Designing a minibinder against a DUF2087 domain-containing protein

The starting design is a 77-residue minibinder that lays its third helix across a helix and neighbouring loops of a DUF2087 domain-containing protein from an unclassified Butyrivibrio.

Target sequence: MYSLHPEIFNTKILDIIQEESDESALQKKRDNQYRQKVLDAFFEYGRLKSIPTQKKKERIILEEIAKAFEMGRIYPEREVNLIIADFHDDFCTLRRDLIGERIMARDASGYWLIPPVQK

Starting design: QNSEGQKARDDAEIAFLERMLAIMDAFEERHGPSLTTPEAKAALKAMFGLTPVEFKVLKRRHKRRLAELRDKRRRQQ

Structure prediction before any mutation:
């Protein structure tokens, strides 16, 4: 009957943790590559050529547009429209979708970015 | 209009956009990138006739146009 050393168990735990970390990093790289492909396909010189019909692609586009807004600032609708219209003429659809995807929120005071979930 | 006339107009627009963007960059350096203080807003209105959001949108449009023209010029060389 072989005796198991504590060092062997600790090594296996570290190997498992390392493998999970490696898979997470690889998945993050794939997600970034897909994101860049979508941005390259739908943007030209910082303008949106068309609004994607697939929700996953549209979310990426909306997140990119959201970068034009400052966190912690409340915008009147007029200013939101000005910012979004510089990306695409159909700013009403994009504004609605930013709210619907919970990237932005609004109330009677105006519009603001919702902080991203910490990862 | 011939291709040399179009190139001259494009070069002039590039020079204008480069100068305008330099002026806009200097303004942001002086007053901070958010342009939210009353002093920055007053100076911005006086110098450009714009609100802070209008200024940032116009700056993005100038950068986009400049990039388009530089790529056009590069393709024609």
């Amino acid at each position: 009957m072989y005796s198991l050393h504590p060092e062997i168990f600790n090594t296996k735990i570290l190997d498992i943790i390392q493998e999970e970390s490696d898979e997470s990093a690889l998945q993050k790289k794939r997600d970034n590559q897909y994101r860049q492909k979508v941005l390259d396909a739908f943007f030209e010189y910082g303008r949106l050529k068309s609004i994607p019909t697939q929700k996953k692609k549209e979310r990426i586009i909306l997140e990119e547009i959201a970068k034009a807004f400052e966190m912690g600032r409340i915008y009147p609708e007029r200013e939101v429209n000005l910012i979004i219209a510089d990306f695409h003429d159909d700013f009403c659809t994009l504004r609605r979708d930013l709210i619907g995807e919970r990237i932005m929120a609004r109330d009677a005071s105006g519009y603001w970015l919702i902080p991203p979930v910490q990862k | 209009q011939n291709s040399e006339g179009q190139k001259a107009r494009d070069d002039a627009e590039i020079a204008f956009l480069e100068r305008m963007l330099a002026i806009m960059d200097a303004f942001e350096e002086r007053h901070g990138p958010s342009l939210t203080t009353p002093e920055a807003k007053a100076a911005l209105k006086a110098m450009f006739g714009l609100t802070p959001v209008e200024f940032k949108v116009l700056k993005r449009r100038h950068k986009r146009r400049l990039a388009e023209l530089r790529d056009k010029r590069r393709r024609q060389q």

At one end of the interface, binder Val53 and Val57 rest against target Ile83, and binder Lys56 pairs with target Glu70. In the middle, binder Arg60, Arg61 and Arg64 gather around target Asp86. At the other end, binder Ala67, Glu68 and Asp71 meet target Tyr45.

Every structure here, like every effect on binding, is a computational estimate and not a measurement. Each mutant is made from, and compared with, the best design so far, called the baseline.

1. What happens if we change binder arginine 60 to valine and glutamate 68 to leucine? Result: a large predicted loss, with no reliable bound pose. Arg60 forms a salt bridge with target Asp86, hydrogen-bonds to the Gly46 backbone and leans on Phe87, while Glu68 lies against target Tyr45. Valine's side chain cannot make those polar links, a likely cause, although the two replacements cannot be separated.

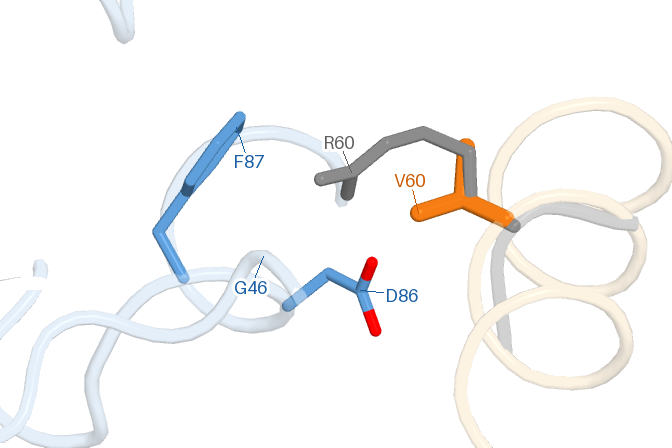
Arginine 60 to valine, overlaid on the baseline pose, with the old side chain gray, the new one orange and target Gly46, Asp86 and Phe87 blue. Here and below, any dashes link polar atoms that lie close in one sampled model; a bond that most other predictions lack is treated as absent in the text.

2. How about valine 57 to tyrosine with glutamate 68 to arginine? Result: predicted affinity decreases sharply, and the binder's placement becomes uncertain. Val57 fits against target Ile83 and Asp86, where a tyrosine ring may be too bulky. The charge reversal beside target Tyr45 could also contribute.

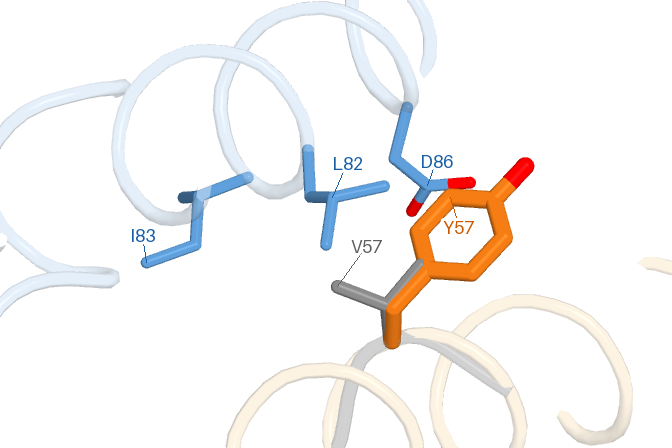
Valine 57 to tyrosine, overlaid on the baseline pose near target Leu82, Ile83 and Asp86.

3. What do you expect from arginine 60 to lysine and arginine 61 to glutamate? Result: the pair is predicted to be severely damaging, and no convincing complex emerges. Lysine keeps the charge but lacks the branched guanidinium group, which may be what lets Arg60 reach both Asp86 and Gly46 on the target. Meanwhile, binder Glu61 would put an acid beside that same aspartate.

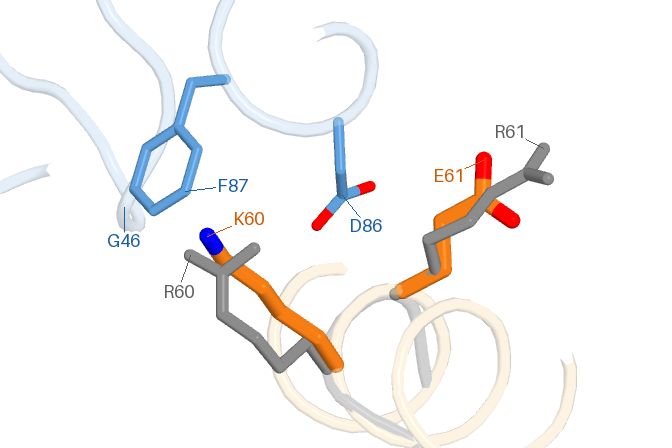
Arginine 60 to lysine and arginine 61 to glutamate on the baseline pose, with target Gly46, Asp86 and Phe87.

4. Suppose we take arginine 60 to tyrosine and alanine 67 to arginine? Result: the mutant underperforms badly in silico and has no dependable pose. Tyrosine might pack against target Phe87, but it cannot form the salt bridge to Asp86. An arginine two helical turns along, where Ala67 meets target Tyr45, apparently does not compensate.

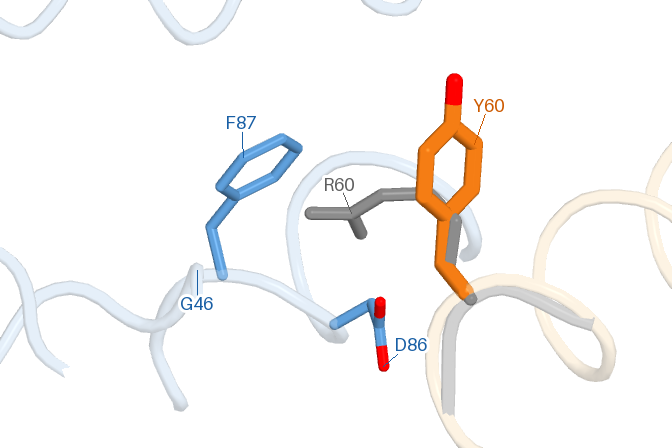
Arginine 60 to tyrosine on the baseline pose, beside target Gly46, Asp86 and Phe87.

5. What about alanine 67 to lysine with glutamate 68 to glutamine? Result: a predicted gain, and both replacements enter the baseline. The two positions still touch target Tyr45, while binder Arg64 acquires hydrogen bonds to the target backbone at Tyr45 and Asp86. A longer side chain at 67 and a neutral one at 68 may seat the helix better, but neither can claim the credit alone.

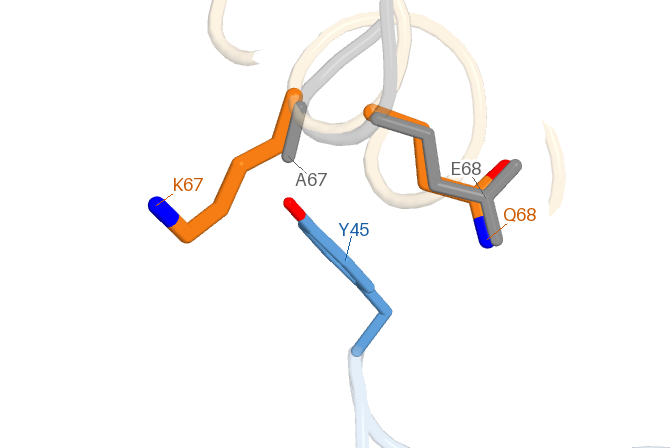
Alanine 67 to lysine and glutamate 68 to glutamine, with target Tyr45.

6. How does arginine 61 to glutamate fare by itself? Result: predicted affinity decreases steeply, leaving no trustworthy bound arrangement. Arg61 lies against target Asp86, so repulsion between two carboxylates is a natural explanation. This replacement could also account for mutant 3, which leaves the effect of lysine at 60 unresolved.

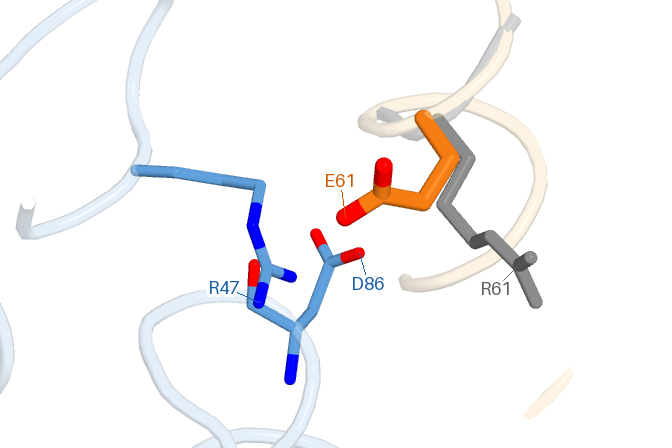
Arginine 61 to glutamate on the baseline pose, with target Arg47 and Asp86.

7. What follows from changing aspartate 71 to glycine? Result: a large predicted loss, with the docking now in doubt. Asp71 both hydrogen-bonds to target Tyr45 and rests against it. Glycine has no side chain for either job, and its flexibility may also loosen this end of the helix.

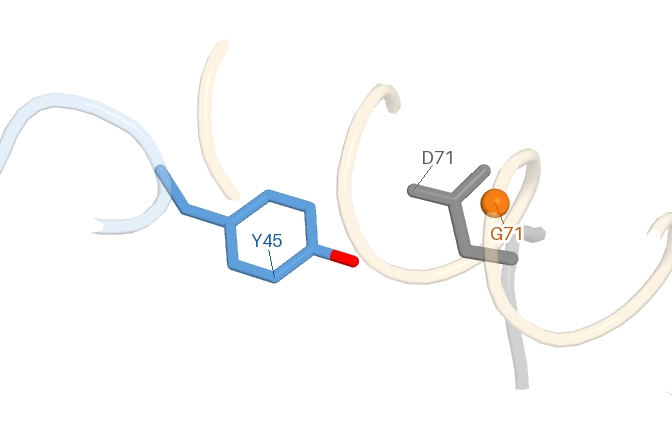
Aspartate 71 to glycine, beside target Tyr45.

8. And arginine 60 to alanine? Result: this is predicted to be highly damaging, and the binder finds no clear seat. A methyl group can neither pair with target Asp86 nor reach as far toward Phe87. Because nothing else changes, this mutant shows that the modelled interface depends on Arg60 itself.

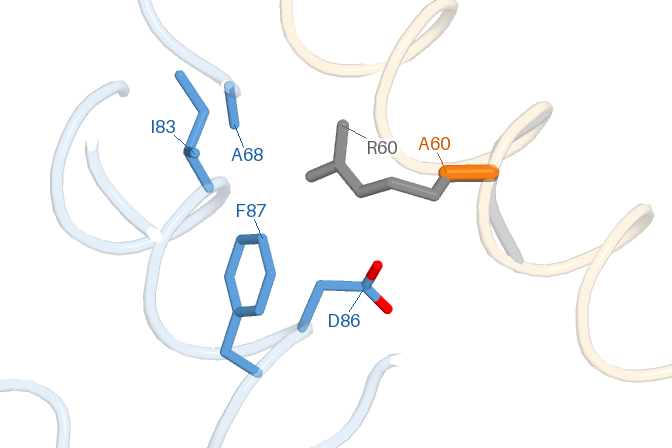
Arginine 60 to alanine on the baseline pose, with target Ala68, Ile83, Asp86 and Phe87.

9. What if we change arginine 64 to glutamate and lysine 67 to glutamate? Result: predicted affinity decreases greatly, and no credible pose remains. Both original residues touch target Tyr45. Arg64 also lies near target Arg47, so an acid might seem a better neighbour. However, it forfeits the salt bridge to target Asp86 and probably the backbone hydrogen bonds, which may outweigh any relief of repulsion. Binder Glu67 could add to the cost.

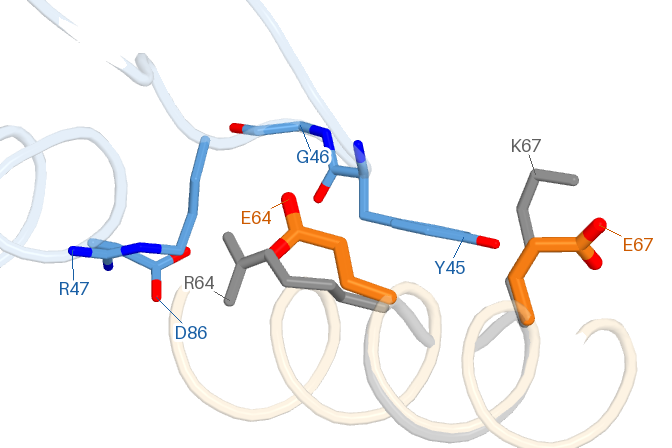
Arginine 64 to glutamate and lysine 67 to glutamate on the baseline pose, with target Tyr45, Gly46, Arg47 and Asp86.

10. Where do valine 53 to phenylalanine and glutamine 68 to tyrosine take us? Result: the mutant underperforms by a wide margin in silico, and its position on the target is unsettled. Val53 nestles among target Tyr75, Glu79 and Ile83, and Gln68 adjoins target Tyr45. Aromatic rings can pack well together, but either newcomer may need more room than it has.

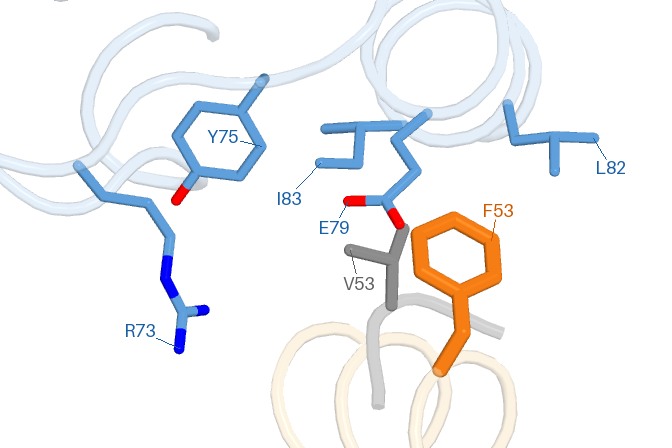
Valine 53 to phenylalanine, with target Arg73, Tyr75, Glu79, Leu82 and Ile83.

11. What of valine 53 to alanine with arginine 60 to glutamate? Result: a heavy predicted loss, without a well-defined complex. Alanine offers less surface to the patch around target Ile83, and glutamate would face target Asp86 with a like charge. Losing Arg60 may be explanation enough, so we learn little about position 53.

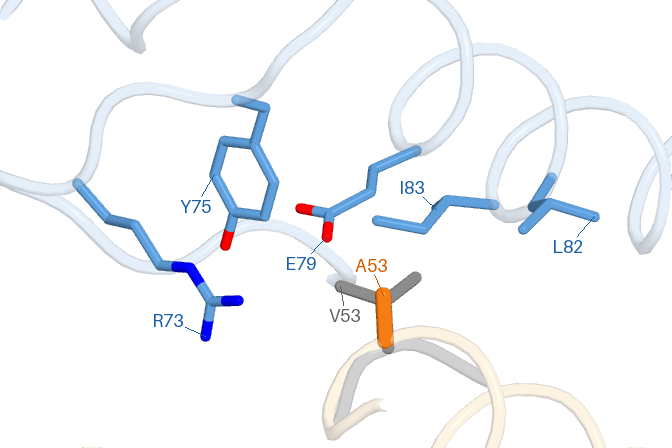
Valine 53 to alanine on the baseline pose, near target Tyr75, Glu79 and Ile83.

12. How would you judge lysine 56 to asparagine with valine 57 to tyrosine? Result: the combination is predicted to be very damaging, and the binder cannot be placed with confidence. Neutral asparagine gives up the salt bridge to target Glu70. Tyrosine may crowd target Ile83 and Asp86, as suspected in mutant 2, though neither mutant isolates it.

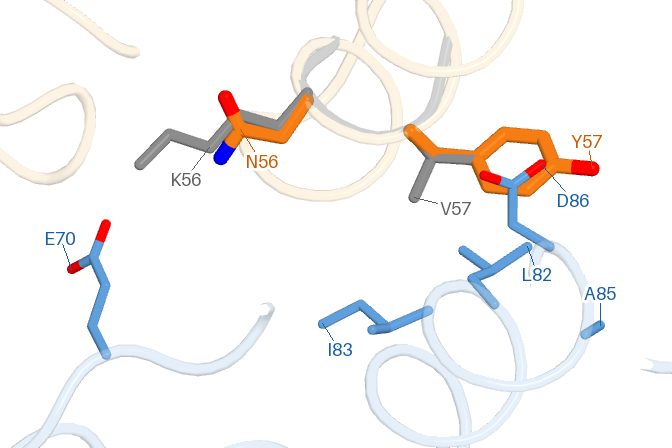
Lysine 56 to asparagine and valine 57 to tyrosine on the baseline pose, near target Glu70, Ile83 and Asp86.

13. What comes of arginine 60 to tyrosine with glutamine 68 to tryptophan? Result: predicted affinity decreases drastically, and the pose is unreliable. The new rings would lie near target Phe87 and Tyr45, respectively. Any packing they add seems unable to replace the charge pairing with target Asp86, and tryptophan's bulk may carry its own cost.

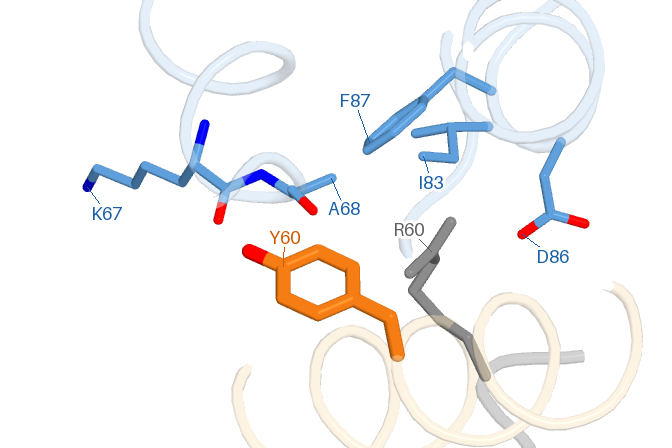
Arginine 60 to tyrosine, with target Lys67, Ala68, Ile83, Asp86 and Phe87.

14. What does threonine 36 to tyrosine, in a binder loop, do? Result: it outperforms the baseline in silico and is carried forward. Threonine only grazes target Glu70 and Arg73, whereas tyrosine packs against both, so the larger side chain probably fills a gap at the rim. Binder Lys56 also no longer sits close to the like charge of target Arg73, which may help.

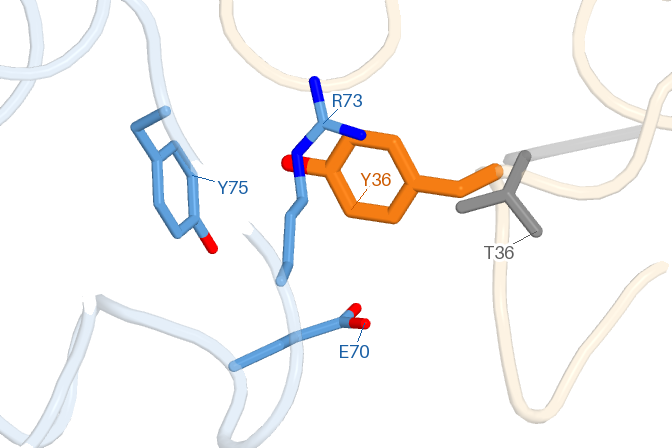
Threonine 36 to tyrosine, with target Glu70, Arg73 and Tyr75.

15. How do valine 53 to glutamine and glutamate 54 to arginine fare? Result: a large predicted loss, with no convincing docked structure. In this baseline, Val53 touches target Tyr75, Glu79, Leu82 and Ile83, a largely nonpolar patch that may suit an amide poorly. Glu54 only brushes target Leu82, but reversing its charge could matter too.

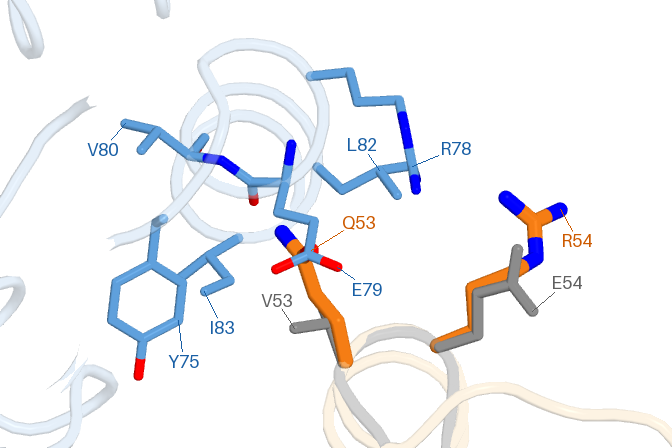
Valine 53 to glutamine and glutamate 54 to arginine on the baseline pose, near target Tyr75, Arg78, Glu79, Leu82 and Ile83.

16. What happens with leucine 35 to isoleucine, in the loop, and lysine 59 to leucine, in the third helix? Result: the pair is predicted to be advantageous, and both are kept. Neither position makes a consistent target contact before or after, so direct contacts do not explain the gain. Binder Ser34 does acquire a hydrogen bond to target Glu70, perhaps because the loop settles differently.

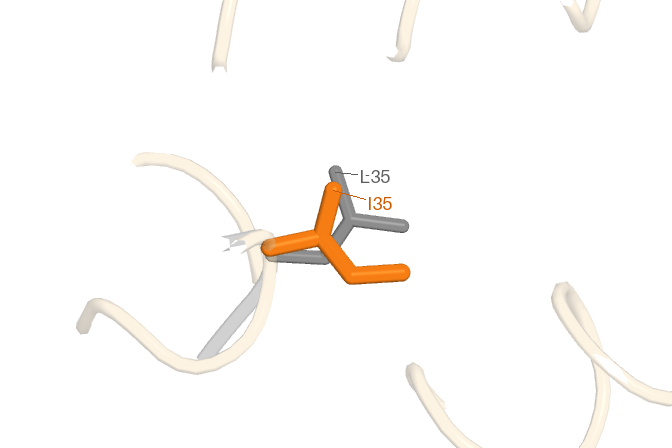
Leucine 35 to isoleucine, with no target residue near enough to draw.

17. What do you expect from arginine 60 to tyrosine with arginine 64 to isoleucine? Result: the mutant greatly underperforms in silico and lacks a dependable binding mode. Both arginines form salt bridges with target Asp86, and in this baseline Arg60 also hydrogen-bonds to the target backbone at Gly46 and Asp86. Two uncharged side chains presumably dismantle that network.

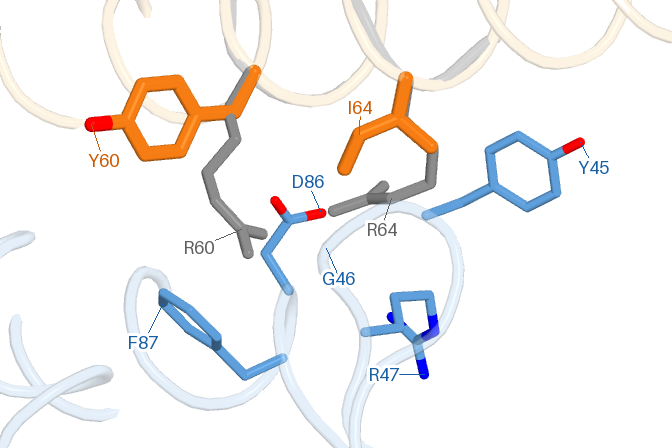
Arginine 60 to tyrosine and arginine 64 to isoleucine on the baseline pose, with target Tyr45, Gly46, Arg47, Asp86 and Phe87.

The best design overall is mutant 16, a large predicted gain over the start with a confidently modelled interface. It carries leucine 35 to isoleucine, threonine 36 to tyrosine, lysine 59 to leucine, alanine 67 to lysine and glutamate 68 to glutamine.

Final design: QNSEGQKARDDAEIAFLERMLAIMDAFEERHGPSIYTPEAKAALKAMFGLTPVEFKVLLRRHKRRLKQLRDKRRRQQ

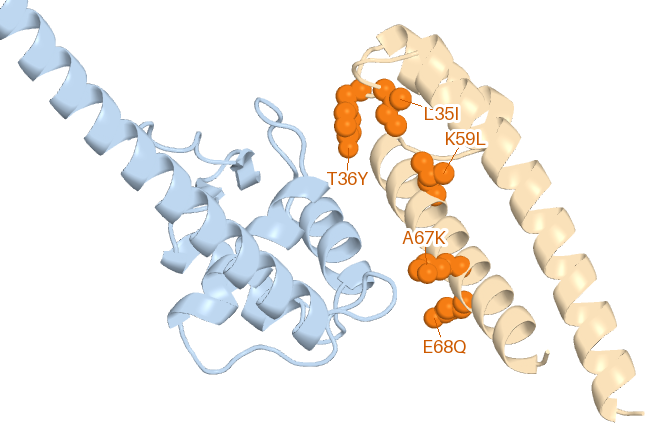
The whole final complex, with the target pale blue, the binder pale orange and side chains that differ from the start as orange spheres.

So what does this target want from a binder? The predictions favor a positive cluster around target Asp86, which forms salt bridges with binder Arg60, Arg61 and Arg64 in the final model. Single replacements support keeping arginine at 60 and 61, while the case for 64 rests on its contacts and on paired replacements.

On one side of this cluster, the predictions favor compact nonpolar residues, binder Val53 and Val57, against the patch around target Ile83. On the other, they favor binder Lys67 and Gln68 together against target Tyr45, with binder Asp71 supplying a hydrogen bond. At the rim, they favor the larger binder Tyr36 against target Glu70 and Arg73. The nonpolar binder pair Ile35 and Leu59 appears to help indirectly.

The predictions argue against removing Arg60, placing acids opposite target Asp86, or reducing Asp71 to glycine. Aromatic rings at binder positions 53, 57 and 68, and a smaller or polar residue at 53, also deserve caution, although each is seen only alongside another replacement.